# Tuning a minibinder against a Helicobacter cyclic nucleotide-binding domain-containing protein

The target was a cyclic nucleotide-binding domain-containing protein from Helicobacter.

Target sequence: MKRKALSLIGVFAHLSEKSIESLEAISKLHYLKRNGVLHYEGERIEHACFLARGKVELYKMNKNDNEMFLCYVDSESAGTRMINAFGAFVPYVAAANVRALESSEIVMLELTKLHQLVLSDIEISNALMSEFMDKLIVFKNFVNFKEMNDSTSRVAYFLL

Starting minibinder: MSKEIKKLKKEVKKAGKKFEKEIDKPIEKDDDMKTVLIQLKVMLLVLKYIKKQLEEDGNEEVIKSINKLIDLAKELIEEIN

This is the structural model for those sequences.
Amino acid sequence: MKRKALSLIGVFAHLSEKSIESLEAISKLHYLKRNGVLHYEGERIEHACFLARGKVELYKMNKNDNEMFLCYVDSESAGTRMINAFGAFVPYVAAANVRALESSEIVMLELTKLHQLVLSDIEISNALMSEFMDKLIVFKNFVNFKEMNDSTSRVAYFLL
Amino acid sequence: MSKEIKKLKKEVKKAGKKFEKEIDKPIEKDDDMKTVLIQLKVMLLVLKYIKKQLEEDGNEEVIKSINKLIDLAKELIEEIN
């Protein structure tokens, strides 16, 4: 059920009936098995993706074809549920590979329609700003970690 | 659409194309901060664009939130430089 999946995403859980109906109308559900891939780095993004349930990891490949871990998105943590949303506003390709670490349910929102909703629906604007704030906090923590010790591994910081 | 909004929309499109070019590059050792920097710059332009669109509607609550985000993004960009 699309509305139930949307309600599992904290920033969307408190939307009015009108606003949740608007998101539901532009949404579809996507399911991944453990080790299933949502998309690969460089693929054209046609939907904004939010994790409703499960856990995914974001990673890139280096020159030696080794995986370079970036972060998790995890429905059991207090962090952001946004896997990507910038595509609503800029031409965008996937910045990372996204792989499910367990059975996962993803809400996909049509980019052009999400753009229109953000500009016309105050509650949806606020929800997206909350997700952007969570992302900026992750970046702030990463910057602070680097300033404490440049020789320290930065991989553990992205687990937060 | 105001002249400023059209300018910001063009700047957002340019930032998106620059971001796409950076994604095509292999990650170098020590490039993780560069990835954060370009994402911050894209986010800053997107926030400015949304702010200008919503200012025409007079919604001060969202504008206040966007200003906090813009300030934090600028602070982080300065810390990386």

Every structure and binding outcome here was predicted, and none was measured.

## 1. E61L and E79N

The first mutant paired E61L with E79N, and the predicted call was much weaker binding. Both positions sat in the binder's third helix, where E61 grazed target N126 and E79 lay near the like-charged target E147. Removing that repulsion looked reasonable, but the mutant could not be placed reliably on the target, and neither mutation could be blamed individually.

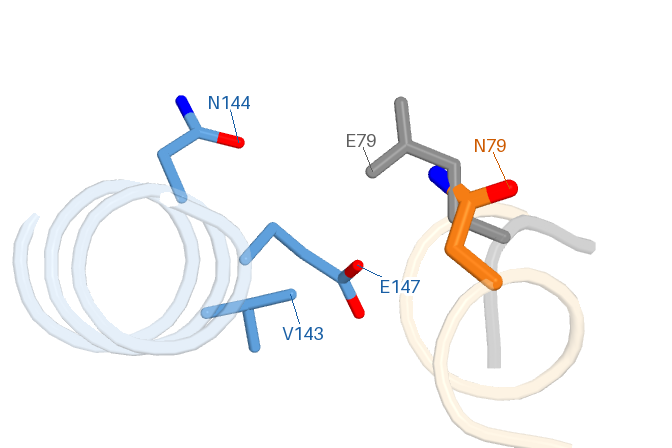
E79N beside target V143, N144 and E147, with the old side chain gray, the new one orange and target residues blue. Only one of the repeated predictions is pictured each time, with dashes for its possible hydrogen bonds; the discussion ignores those that don't recur across predictions.

## 2. G16M

For the G16M variant, predicted binding strength held roughly steady. Glycine in the first helix had only brushed target V90 and P91, while methionine reached target Y92. Binder Q39 also gained target F86, but other contacts slipped, including binder V12 with target V90. The gains and losses may have cancelled, and the parent stayed.

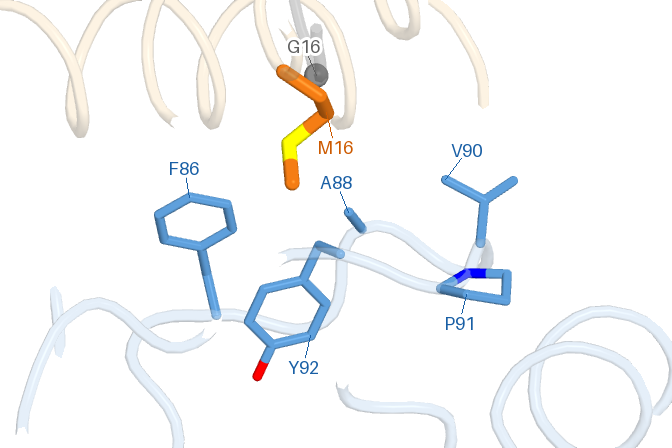
G16M with target F86, V90, P91 and Y92.

## 3. L47Q

The short version for L47Q: likely far worse binding. Leucine in the second helix had rested against target F132, and with glutamine no dependable binding arrangement emerged. An amide probably found no hydrogen-bonding partner on this greasy surface to repay the water it shed.

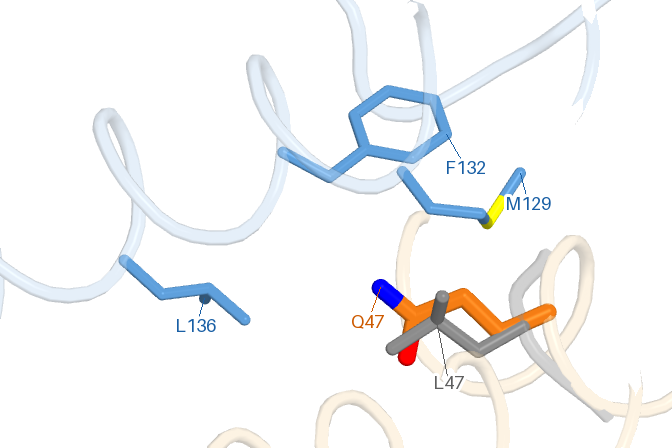
L47Q with target M129, F132 and L136.

## 4. L47V and L76D

When L47V and L76D were introduced together, predicted binding weakened sharply, and the binder's placement became uncertain. Valine shortened the side chain facing target F132, while aspartate replaced a third-helix leucine lying along target K140. A nearby lysine might seem to invite an acid, but its long hydrocarbon stem also makes a good surface for leucine. Either mutation could have done the damage.

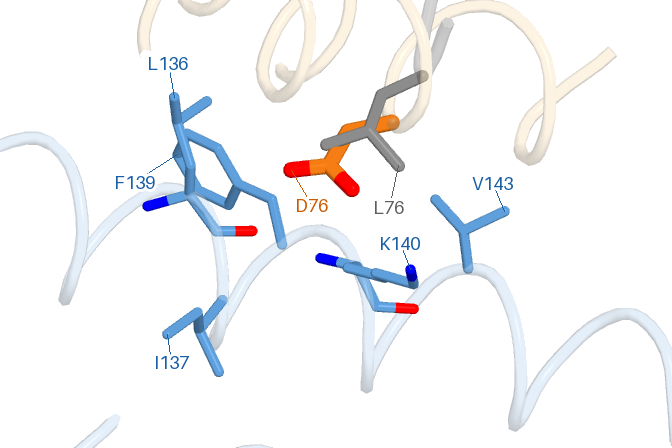
L76D, overlaid on the parent's pose, with target L136, F139, K140 and V143.

## 5. L47D

Predicted binding after L47D was far weaker, again without a trustworthy model of the complex. Aspartate put a charge where leucine had met target F132, and burying a charge is costly. Taken with the earlier mutants, this suggested that position 47 needed a hydrophobic side chain, possibly one with leucine's reach.

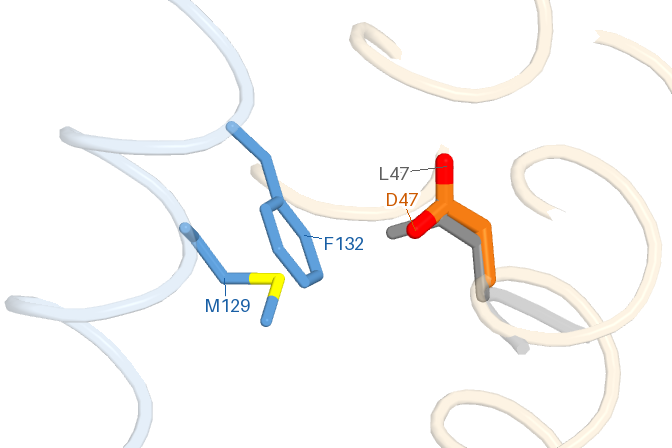
L47D, overlaid on the parent's pose, with target M129 and F132.

## 6. I27V and L69F

Benchmarked against the parent, the I27V and L69F variant ranked far lower for predicted binding. I27, in a binder loop, had touched target K60 and M68. L69, in the third helix, had nestled among target M129, F132, M133 and L136. The mutant had no convincing docked position. Phenylalanine may have overfilled its niche, or valine may have fallen short, but the two were not tested apart.

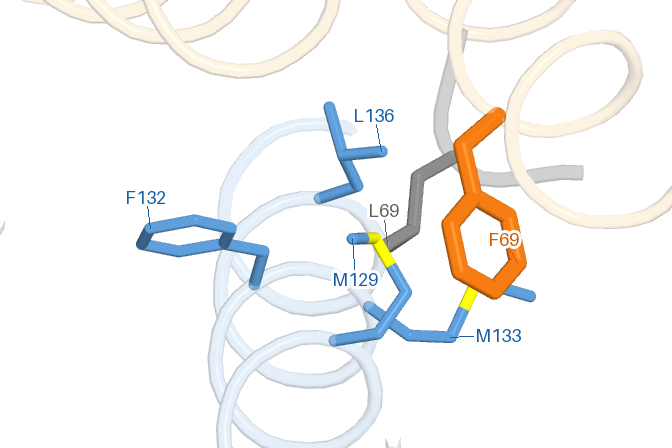
L69F with target M129, F132, M133 and L136.

## 7. V46P

Next came V46P, and the predicted call was reduced binding. Valine had leaned on target F89 from the middle of the second helix, and the proline mutant could not be positioned with confidence. Proline lacks the backbone hydrogen a helix relies on, so it may have distorted this central stretch of the binder.

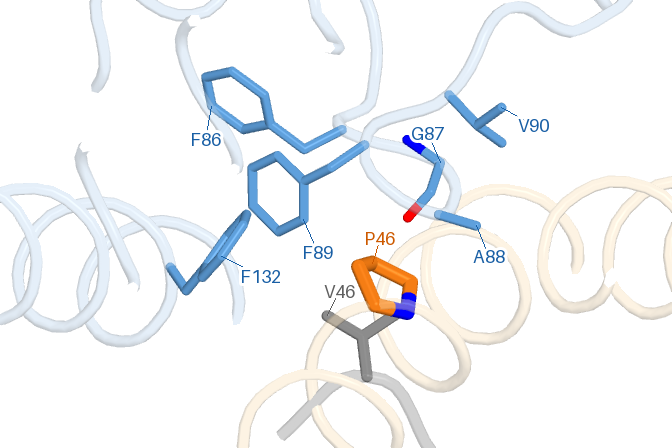
V46P with target F86, F89, V90 and F132.

## 8. V46N

For the V46N variant, predicted binding strength persisted. Asparagine kept valine's contact with target F89 and added a hydrogen bond to the backbone of target F86, while the binder's first helix lost contacts with target V93 and A95. Position 46 apparently tolerated a polar group that had a partner, pointing to backbone disruption as proline's problem. With no clear gain, the parent stayed.

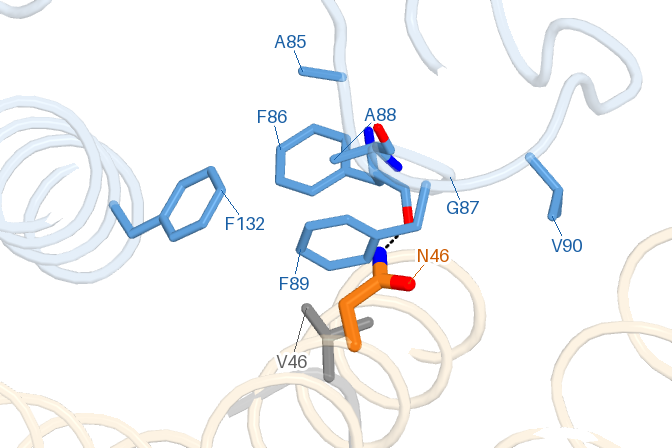
V46N with target F86, G87, A88 and F89.

## 9. F19A

The short version for F19A: likely worse binding. The first-helix phenylalanine had covered target Y92 and A95, whereas alanine made no lasting contact. Binder I23 also lost its hold on target V93. The large ring seemed to help seat this helix against the target's surface.

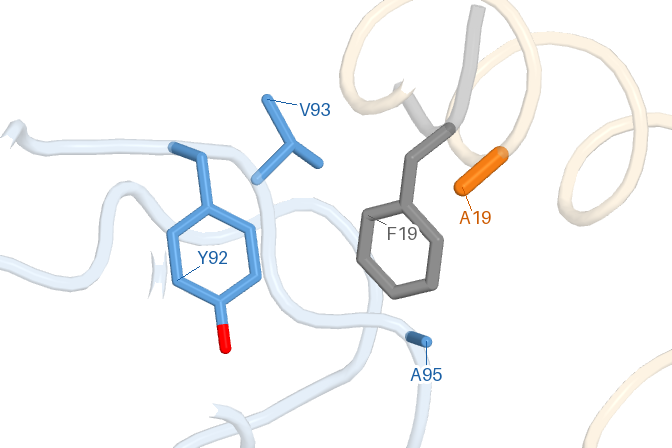
F19A with target Y92, V93 and A95.

## 10. M33L

When M33L was introduced, predicted binding improved, and this mutant became the parent. Near the start of the second helix, methionine had touched target F142, V143 and K146, and leucine kept F142 and V143. The contacts alone did not explain the gain, though leucine is less flexible and may have given up less freedom on binding.

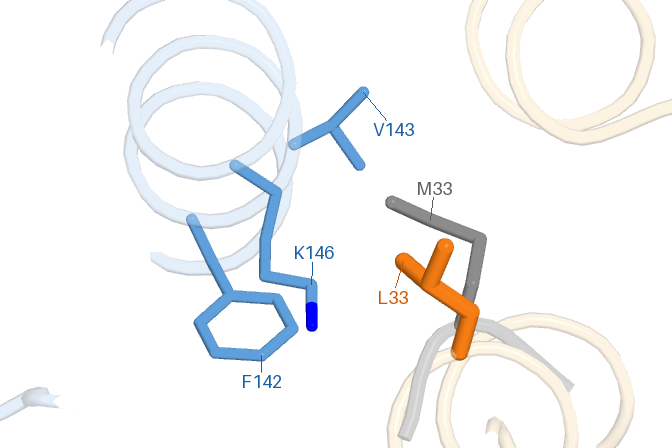
M33L with target F142, V143 and K146.

## 11. E20Q

Predicted binding after E20Q was stronger. Like glutamate, the first-helix glutamine lay against target V93, but it also formed a hydrogen bond to that residue's backbone. An amide can donate to a backbone carbonyl, which a charged carboxylate cannot, and this plausibly helped. Binder F19 also reached target L160, although other first-helix contacts faded. E20Q joined M33L in the parent.

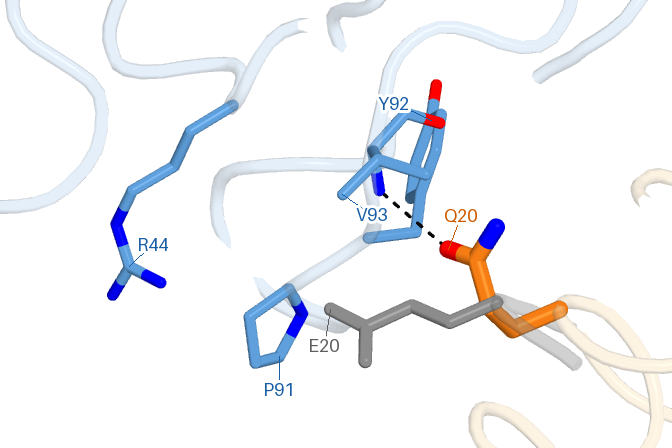
E20Q with target R44, P91, Y92 and V93.

## 12. K17E

Benchmarked against the parent, the K17E variant ranked about equally for predicted binding. Neither lysine nor glutamate at this first-helix position engaged the target consistently, which probably explained why reversing the charge mattered so little. The mutation was not kept.

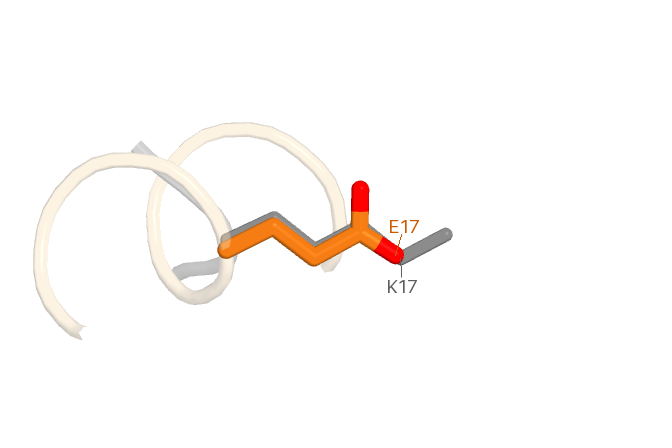
K17E, with no target residue close enough to draw.

## 13. L54E

The next mutant carried L54E, and the predicted call was greatly reduced binding. Leucine near the end of the second helix had met target L119, and with glutamate the complex had no reliable arrangement. As at position 47, a charge seemed a poor match for a hydrophobic partner.

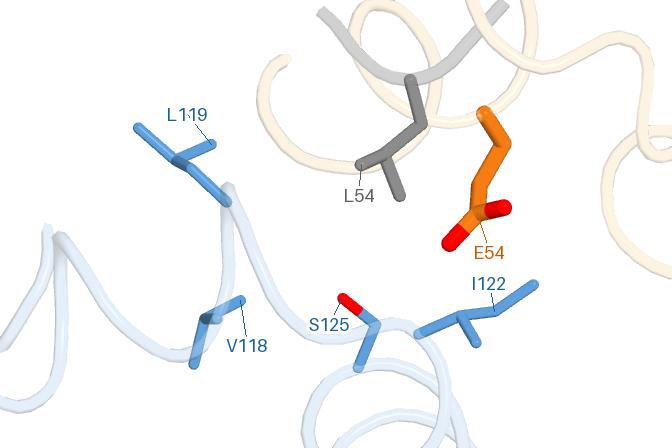
L54E with target V118, L119, I122 and S125.

## 14. L33S and L76V

For the L33S and L76V variant, predicted binding strength shrank substantially. In the current parent, L33 lay against target F142 and K146, but serine only skimmed K146. Valine at binder position 76 preserved leucine's contacts with target F139 and K140. That made serine the likelier culprit, though the pairing left it unproven. A new salt bridge from binder E75 to target K140 did not rescue the mutant.

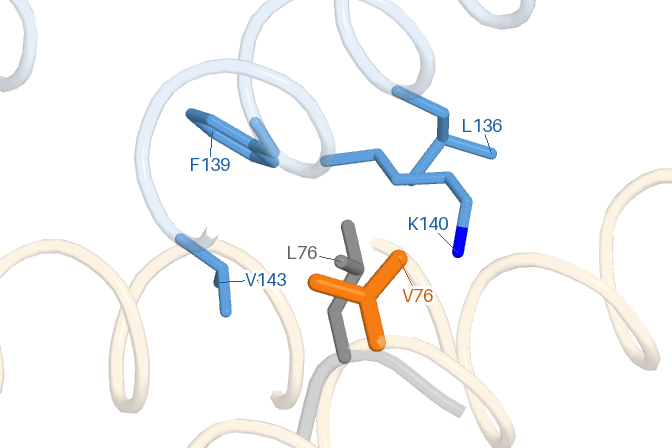
L76V with target L136, F139, K140 and V143.

## 15. Y49Q

The short version for Y49Q: likely much worse binding. The second-helix tyrosine had pressed against target F89 and H115 and hydrogen-bonded to the histidine, whereas glutamine hardly reached H115. The binder shifted, its I23 and I27 losing their contacts with target K60. Binder Q53 picked up a hydrogen bond to target H115, but that apparently could not replace the aromatic ring.

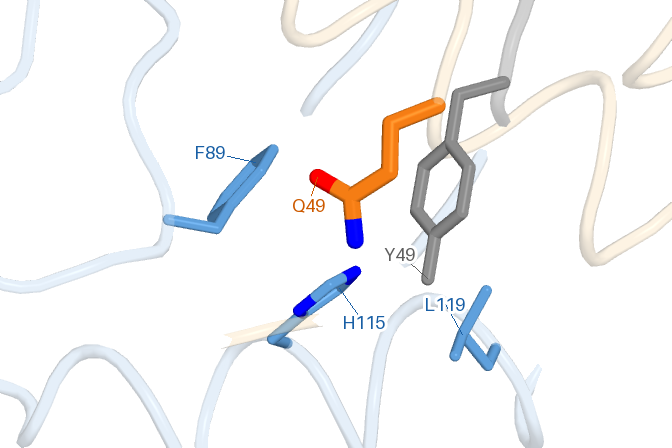
Y49Q with target F89, H115 and L119.

## 16. D30G and E79R

When D30G and E79R were introduced together, predicted binding improved, and both were kept. Binder loop position 30 had no persistent target contact before or after. At position 79, glutamate had only grazed target V143 and N144. Arginine lay along V143, hydrogen-bonded to N144 and formed a salt bridge with target E147, something the earlier asparagine could not offer. This made E79R the more obvious contributor, but glycine may also have helped by relaxing the loop.

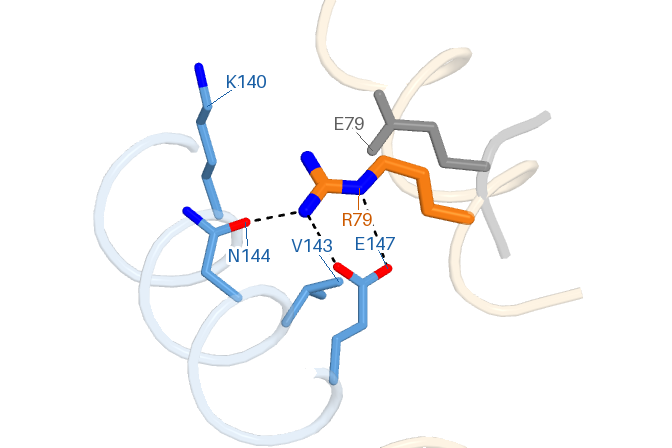
E79R with target K140, V143, N144 and E147.

## The best design and what the target wants

The best design carried E20Q, D30G, M33L and E79R. Its predicted binding was far better than the starting design's, and its interface was modelled with confidence.

Final sequence: MSKEIKKLKKEVKKAGKKFQKEIDKPIEKGDDLKTVLIQLKVMLLVLKYIKKQLEEDGNEEVIKSINKLIDLAKELIERIN

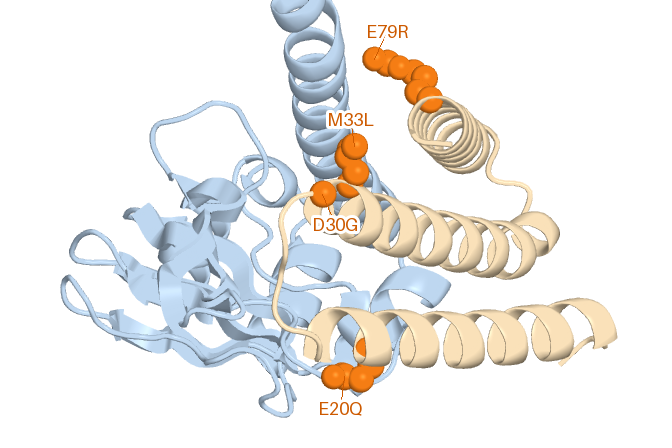
The final complex, with the target pale blue, the binder pale orange and side chains that differ from the start as orange spheres.

The predictions favored a hydrophobic core, with binder L47 on target F132, L54 on target L119 and leucine at position 33 against target F142. Binder L69 and L76 also lay on the target's helical face, though they were only changed in pairs. Aromatic rings were preferred at binder F19 and at Y49, which both covered target F89 and hydrogen-bonded to target H115.

Polar side chains suited positions with a specific partner: binder Q20 with the backbone of target V93, and binder R79 with target N144 and E147. Binder position 46 accepted valine or asparagine, while the changes tried at 16 and 17 made little difference.

The predictions argued against polar or charged residues at binder position 47, an acid at 54, proline within the second helix, and trading away the rings at 19 and 49.